# Tuning a minibinder against a Paenibacillaceae regulator

The target is a regulator protein from Paenibacillaceae, possibly a single domain of it, and the binder is a 92-residue miniprotein.

Target sequence: MARLLIVDDAAFTRRMLTDMLSGQHEICGEASNGLEAIEQYKRLKPDIVTMDITMPVMHGIEAMREILNYDEEAKVLILSAIGHRQKVLEAMQTGASDFVIKPFQKEQILDAVSRLV

Starting binder: QNLPETVRIKVLTLKTKSGKEAFAIYMAVNGEEIDENKPKAAFKDFEKAYDFVQDLIEKNVGKIVEQLAEDVPVSEEDIEEIMRLAAENAGQ

Structure prediction before any mutation:
Amino acid sequence: MARLLIVDDAAFTRRMLTDMLSGQHEICGEASNGLEAIEQYKRLKPDIVTMDITMPVMHGIEAMREILNYDEEAKVLILSAIGHRQKVLEAMQTGASDFVIKPFQKEQILDAVSRLV
Amino acid sequence: QNLPETVRIKVLTLKTKSGKEAFAIYMAVNGEEIDENKPKAAFKDFEKAYDFVQDLIEKNVGKIVEQLAEDVPVSEEDIEEIMRLAAENAGQ
């Protein structure tokens, strides 16, 4: 069981991830943008962050970089839309722990989180 | 050889100031634009909306699927209009 911070700008996606993950893990917080994600990370010190790298206000990669600058041991699972290969590559080079491509099912996201525990 | 079909599935979470919500689900194929006046379905219940989206994804396995989601502040009248439009489109 890990403490998860869920970062996505859409309420539907955050609620979907919460429903998929809360049976196995604790959802300790949510964020709707990159700035909020950084604040919540520092406050909550989660074990894993799921981060949508396509968020429009503050890009998920920039938020992840700030989190990793704060805590180099941070475990960030990237969520990306199909067709964003370059952003996924950049996120992995920046220090993301793994990635999952949307759309995904419960098994896929649970397996990805479990590999990081 | 033909390129794979593409499908875009978009979910709008419609929220009123009073806290009422609905989920409008749109689908477009092969580069067509989403027509916000032609929702494929709409639900007030999150689990029904979730199940509908998952079913759409499953029915389109083998295609290039893009899933989009967006929050939209609306009036209660907007929710009722979207529910009406979804019912009309289901009848077509």

The target's site combines a helical stretch, where hydrophobic F12, M16 and M20 lie beside charged R15 and D19, with loops carrying A10, I82 and K102 through Q105.

Initially, the binder's V11, F23, F46 and V53 gather around target F12. Binder F46 also touches target R15 and M16, while binder Y50 rests against target M16 and M20. Binder I57 and V65 meet target P103, and binder I64 meets target I82. Among the polar contacts, binder E21 forms a salt bridge with target R15, and binder D71 hydrogen-bonds to the backbone of target A11.

Every structure and outcome here comes from computation rather than experiment. Each step mutates the best binder so far, called the baseline, and is compared with it.

## Step 1: E47->R

Modeling suggests that, with E47->R, the binder gains affinity for the target. The glutamate, on the binder's first helix, has no steady partner, whereas arginine forms a salt bridge with target D19. Reversing the charge probably turns an unfavorable neighbor of that aspartate into an attractive one. R47 joins the baseline.

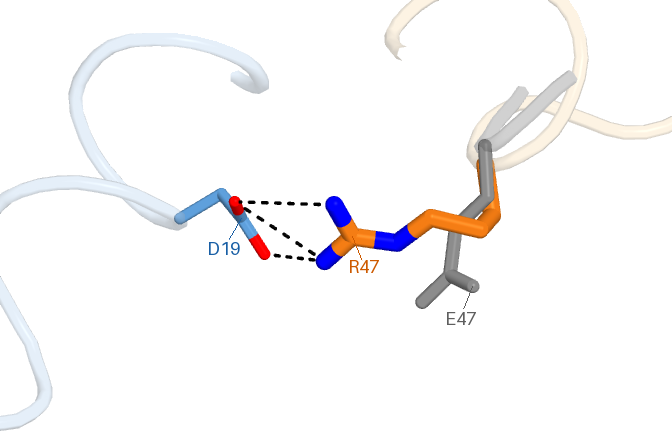
E47->R beside target D19, with the old side chain in gray, the new one in orange and the target in blue. Each close-up shows one of several predicted models, with close polar atoms joined by dashes; some don't hold up in repeat predictions, and the text doesn't count them.

## Step 2: V11->T and Y50->L

For V11->T together with Y50->L, the prediction is improved binding. On the binder's first strand, threonine keeps valine's contact with target F12. On the helix, tyrosine lies against target M16 and M20, while leucine meets target F12, M16 and D19. The smaller side chain may fit the target helix more snugly, but neither mutation is tested alone, so neither can take the credit. Both are carried forward.

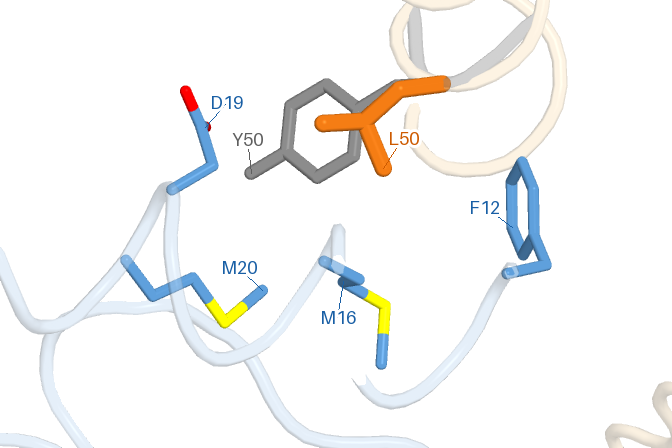
Y50->L with target F12, M16, D19 and M20.

## Step 3: F46->H

Predicted affinity after F46->H is reduced. Phenylalanine at this helix position covers target F12 and R15, but histidine only grazes R15. Some contacts appear elsewhere, including a hydrogen bond from binder Q67 to the backbone of target F104, while binder L50 and D71 stop packing against target D19 and A11, respectively. The smaller, more polar ring seems a poorer partner for the target's phenylalanine, and F46 stays.

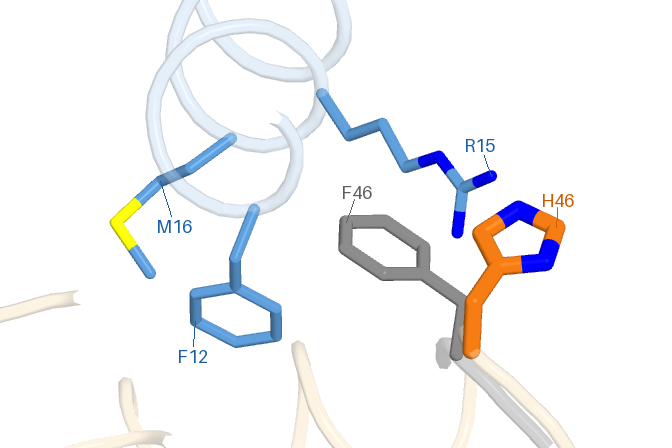
F46->H with target F12, R15 and M16.

## Step 4: Q54->M

Against the baseline, Q54->M is predicted to bind better. Glutamine, farther along the binder helix, merely brushes target M16, M20, F104 and Q105. Methionine settles against target M20 and Q105. It is similar in length but lacks the polar amide, which plausibly suits a surface lined by another methionine. M54 enters the baseline.

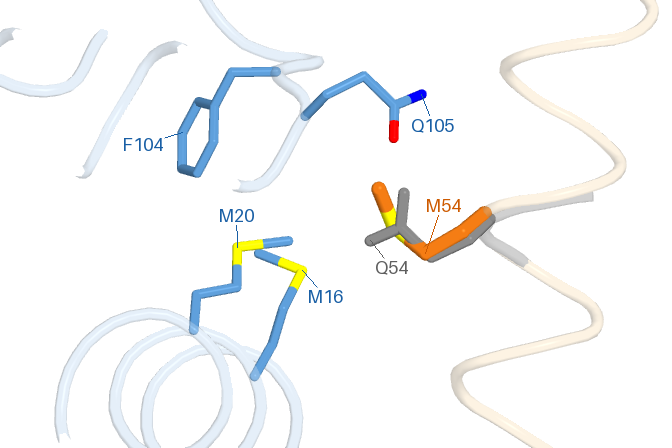
Q54->M among target M16, M20, F104 and Q105.

## Step 5: P73->E

P73->E leaves modeled binding about where it was. Neither proline nor glutamate at this position on the binder's fourth strand makes a lasting contact with the target, so the new charge apparently has nothing to act on. The baseline keeps P73.

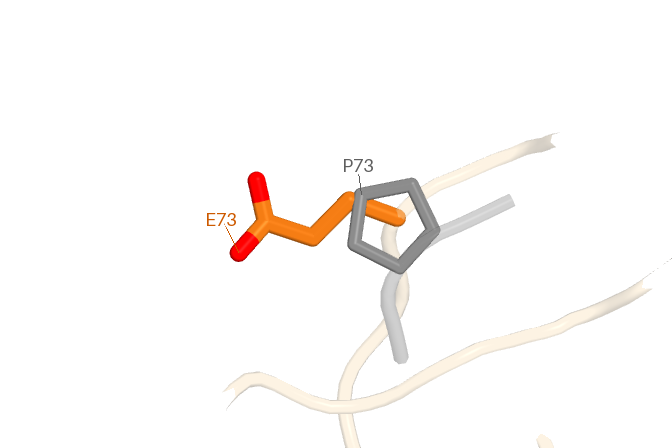
P73->E, with no target residue near enough to be drawn.

## Step 6: A49->L and E58->S

Modeling suggests that A49->L with E58->S costs the binder a great deal of affinity. Both sit on the helix. Leucine presses on target F12, which alanine hardly reaches, and serine lightly touches target Q105. Binder A69 also gains contact with target F12, but binder F23 loses it, and binder I64 parts from target I82. Leucine may be crowding an already filled cluster, although the paired mutations leave the cause uncertain. Neither is kept.

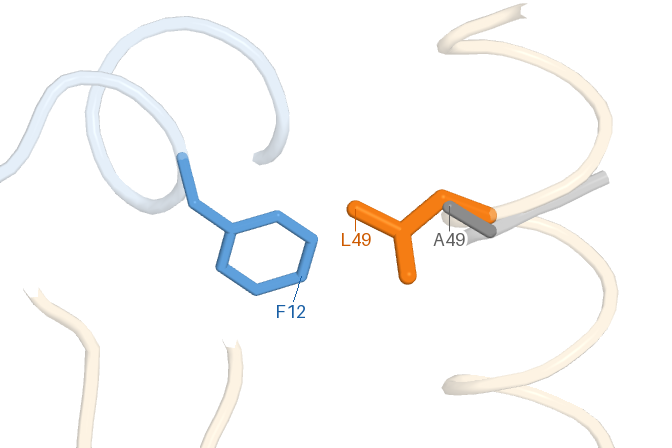
A49->L next to target F12.

## Step 7: L50->G

For L50->G, the prediction is greatly weakened binding. Leucine spans target F12, M16 and D19, whereas glycine makes only glancing contact with the first two. Binder F46 and M54 pick up contact with target M16 without making up the loss. Removing the side chain probably leaves a hollow in the interface, and glycine may also loosen the helix. L50 remains.

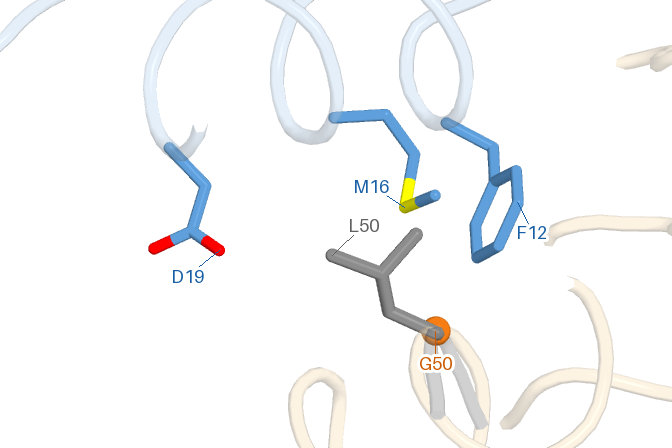
L50->G with target F12, M16 and D19.

## Step 8: R47->M and Q67->R

Computed affinity after R47->M and Q67->R is sharply reduced, and the binder sits differently on the target. Position 47 trades its salt bridge with target D19 for packing against target L89 and Q93. Position 67, on the fourth strand, leaves target P103, pairs with target D98, and both touches target F99 and hydrogen-bonds to its backbone. These contacts belong to another arrangement, so they are not additions to the existing interface. Both mutations are dropped.

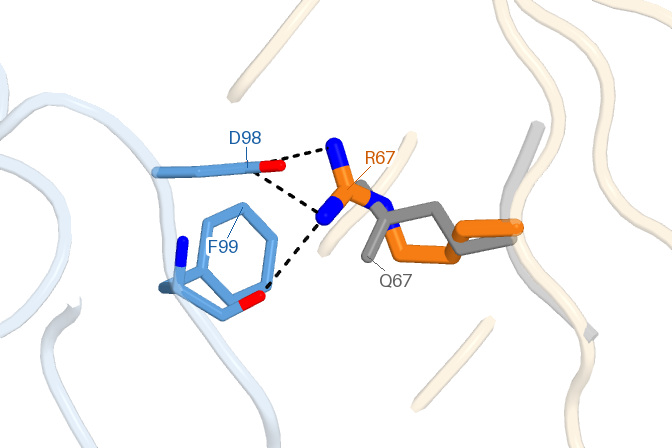
Q67->R with target D98 and F99, the old binder overlaid on the new pose.

## Step 9: M54->W

Compared with the baseline, M54->W is predicted to bind far worse. Methionine contacts target M20 and Q105, while tryptophan contacts target M16, M20 and F104, and binder Q67 now reaches target M16. The contacts alone do not explain the loss. Perhaps the rigid ring fits awkwardly where a flexible chain can adapt. M54 is retained.

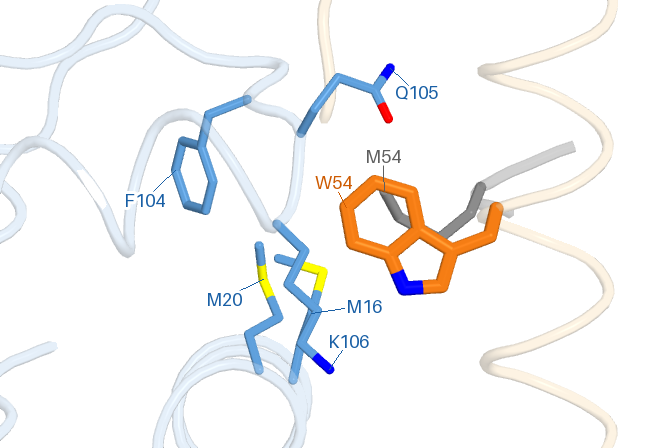
M54->W among target M16, M20, F104, Q105 and K106.

## Step 10: E58->D

E58->D leaves predicted binding essentially as it is. Glutamate has no stable target contact, and the shorter aspartate forms a hydrogen bond with target Q105. A hydrogen bond at the edge of an interface often just replaces one with water, which may be why this one brings no clear benefit. The baseline keeps E58.

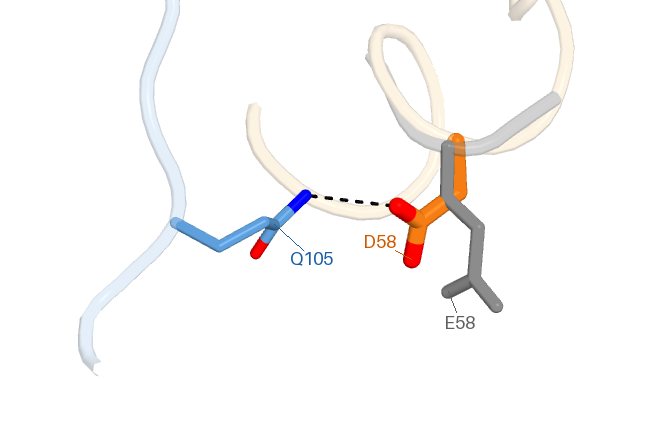
E58->D beside target Q105.

## Step 11: I57->W

Modeling suggests that the binder loses much of its affinity upon I57->W. Isoleucine on the binder helix rests on target P103, and tryptophan spreads across target M16, K102, P103 and F104. The wider contact does not account for the result, though so large a ring may be hard to accommodate against the target loop. I57 stays.

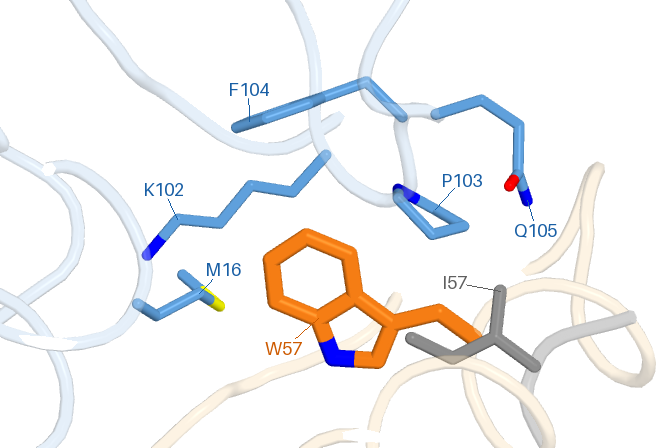
I57->W with target M16, K102, P103, F104 and Q105.

## Step 12: R47->M and L50->Y

For R47->M combined with L50->Y, the prediction is much weaker binding. Uncharged methionine only skims target D19, so the salt bridge disappears. The restored tyrosine returns to target M16 and M20, giving up leucine's contacts with target F12 and D19. Both losses could matter, and their shares cannot be separated. The baseline is unchanged.

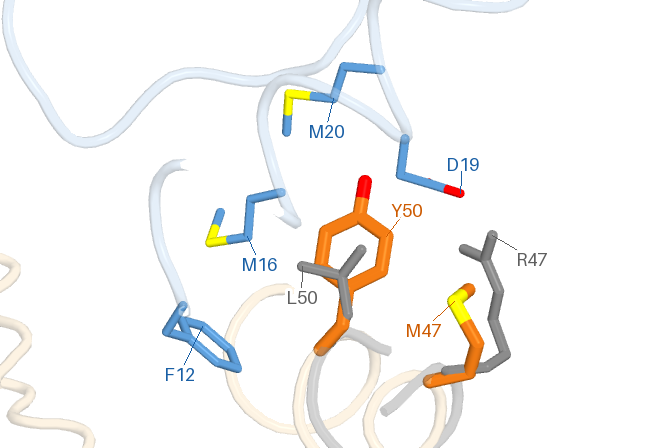
L50->Y and R47->M with target F12, M16, D19 and M20.

## Step 13: F46->Y

Expected affinity after F46->Y is greatly reduced. Tyrosine preserves the contacts with target F12 and R15 and adds a hydrogen bond to the backbone of target M16, but binder L50 loses touch with target D19. Burying the hydroxyl may cost more than its bond returns. Together with the histidine result, this suggests a preference for a nonpolar ring, and F46 is kept.

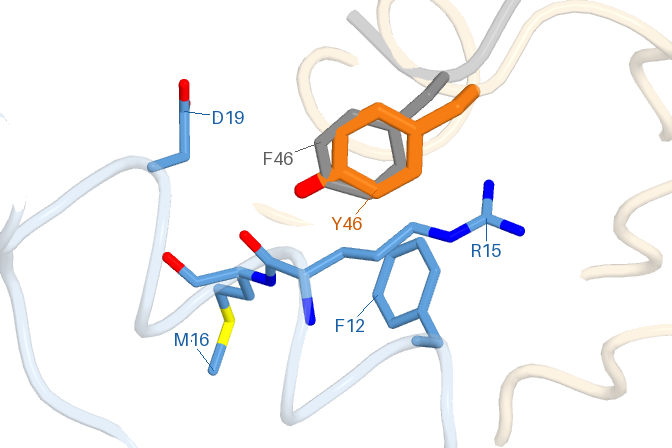
F46->Y with target F12, R15, M16 and D19.

## Step 14: E21->N and Q67->V

Relative to the baseline, E21->N with Q67->V is predicted to bind far worse. Beforehand, E21 on the binder's second strand forms a salt bridge with target R15, and binder Q67 lies against target P103. The mutant cannot be placed reliably on the target, so its contacts are unknown. Losing the charge pair is one plausible cause, but the valine may also contribute. Both mutations are discarded.

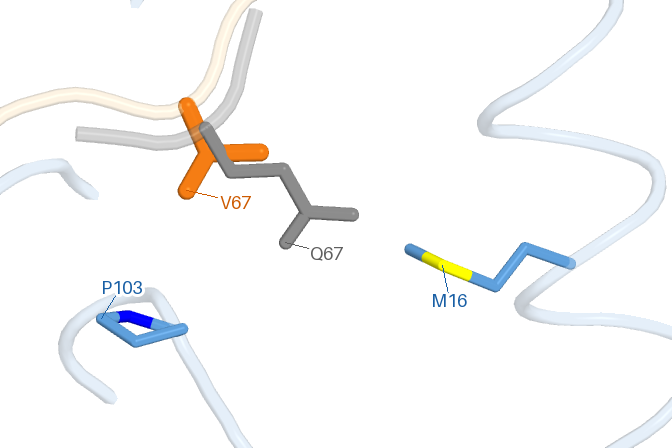
Q67->V with target M16 and P103.

## Step 15: E58->Q

E58->Q makes little difference to modeled binding. Glutamine removes the negative charge and comes just within reach of target Q105, where glutamate has no regular partner. As with aspartate, the interface seems indifferent to a modest polar change here. E58 remains.

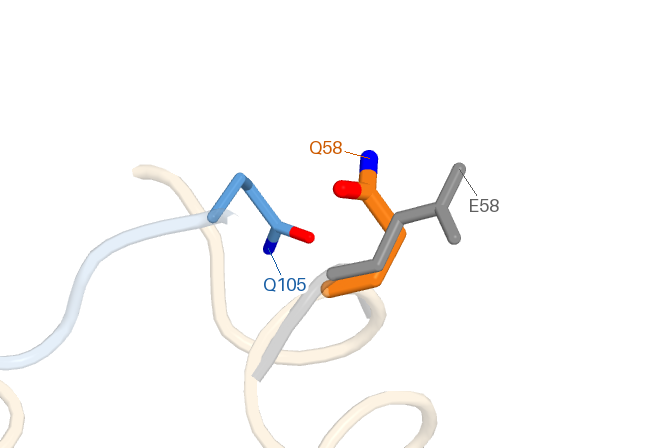
E58->Q beside target Q105.

## Step 16: A69->Y

Modeling suggests that A69->Y lowers the binder's affinity. Alanine on the fourth strand sits at the fringe of target A10, F12 and T13. Tyrosine packs against target A10 and F12, and binder A49 also comes to meet target F12. The added contacts offer no direct explanation, but extra bulk may disturb a region that is already well packed. A69 stays.

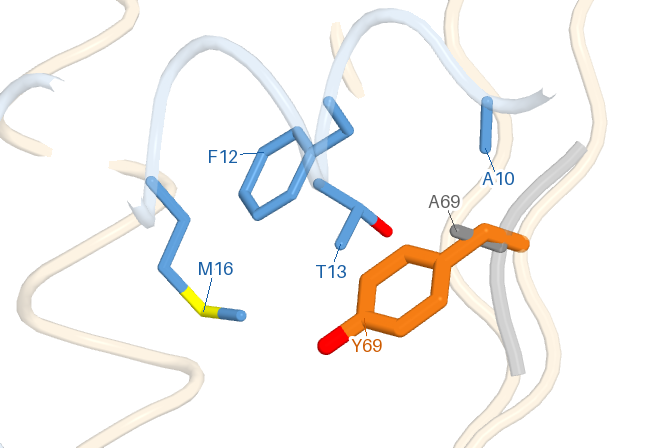
A69->Y with target A10, F12, T13 and M16.

## Step 17: L50->F

For L50->F, the prediction is weakened binding. Phenylalanine keeps leucine's contacts with target M16 and D19, but exchanges target F12 for M20. Binder F46 and A49 gain contacts with target M16 and F12, respectively. Like tyrosine, this ring misses the target's phenylalanine, suggesting that leucine's branched shape fits better than an aromatic side chain. L50 is kept.

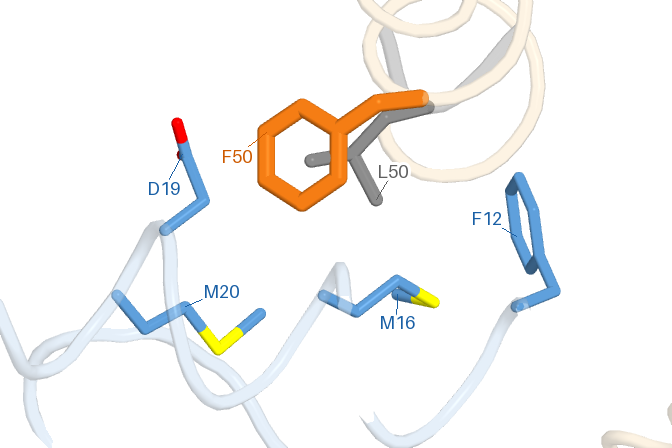
L50->F with target F12, M16, D19 and M20.

## The final design

The best design is the baseline reached in step 4, carrying V11->T, E47->R, Y50->L and Q54->M. It is predicted to bind far better than the starting binder, and its interface is modeled with confidence.

Final binder: QNLPETVRIKTLTLKTKSGKEAFAIYMAVNGEEIDENKPKAAFKDFRKALDFVMDLIEKNVGKIVEQLAEDVPVSEEDIEEIMRLAAENAGQ

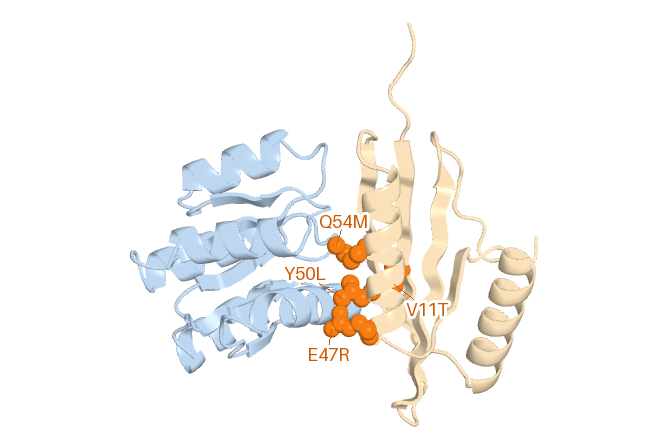
The final complex, with the target in pale blue, the binder in pale orange and the side chains that differ from the start as orange spheres.

## What this target wants from a binder

The predictions favor a closely fitted, mostly hydrophobic cluster around target F12, built from binder T11, F23, F46, L50 and V53. Of the side chains tried, phenylalanine does best at binder position 46, medium-sized leucine at 50 and flexible methionine at 54, facing target M20 and Q105. At the loops, binder I57, V65 and Q67 cover target P103, and binder I64 covers target I82.

Around this core, the favored design matches the target's charges, with positive R47 opposite target D19 and negative E21 opposite target R15, although only the former is tested alone. Binder D71 keeps its hydrogen bond to the backbone of target A11. Binder positions 58 and 73 tolerate the single polar mutations tried, without a predicted gain.

On the binder, the predictions argue against polar rings at 46, glycine or aromatics at 50, tryptophan at 54 or 57, tyrosine at 69 and, less certainly, added bulk at 49. Several of these add contacts while lowering predicted affinity, so the modeled site appears to reward a side chain's fit more than its reach.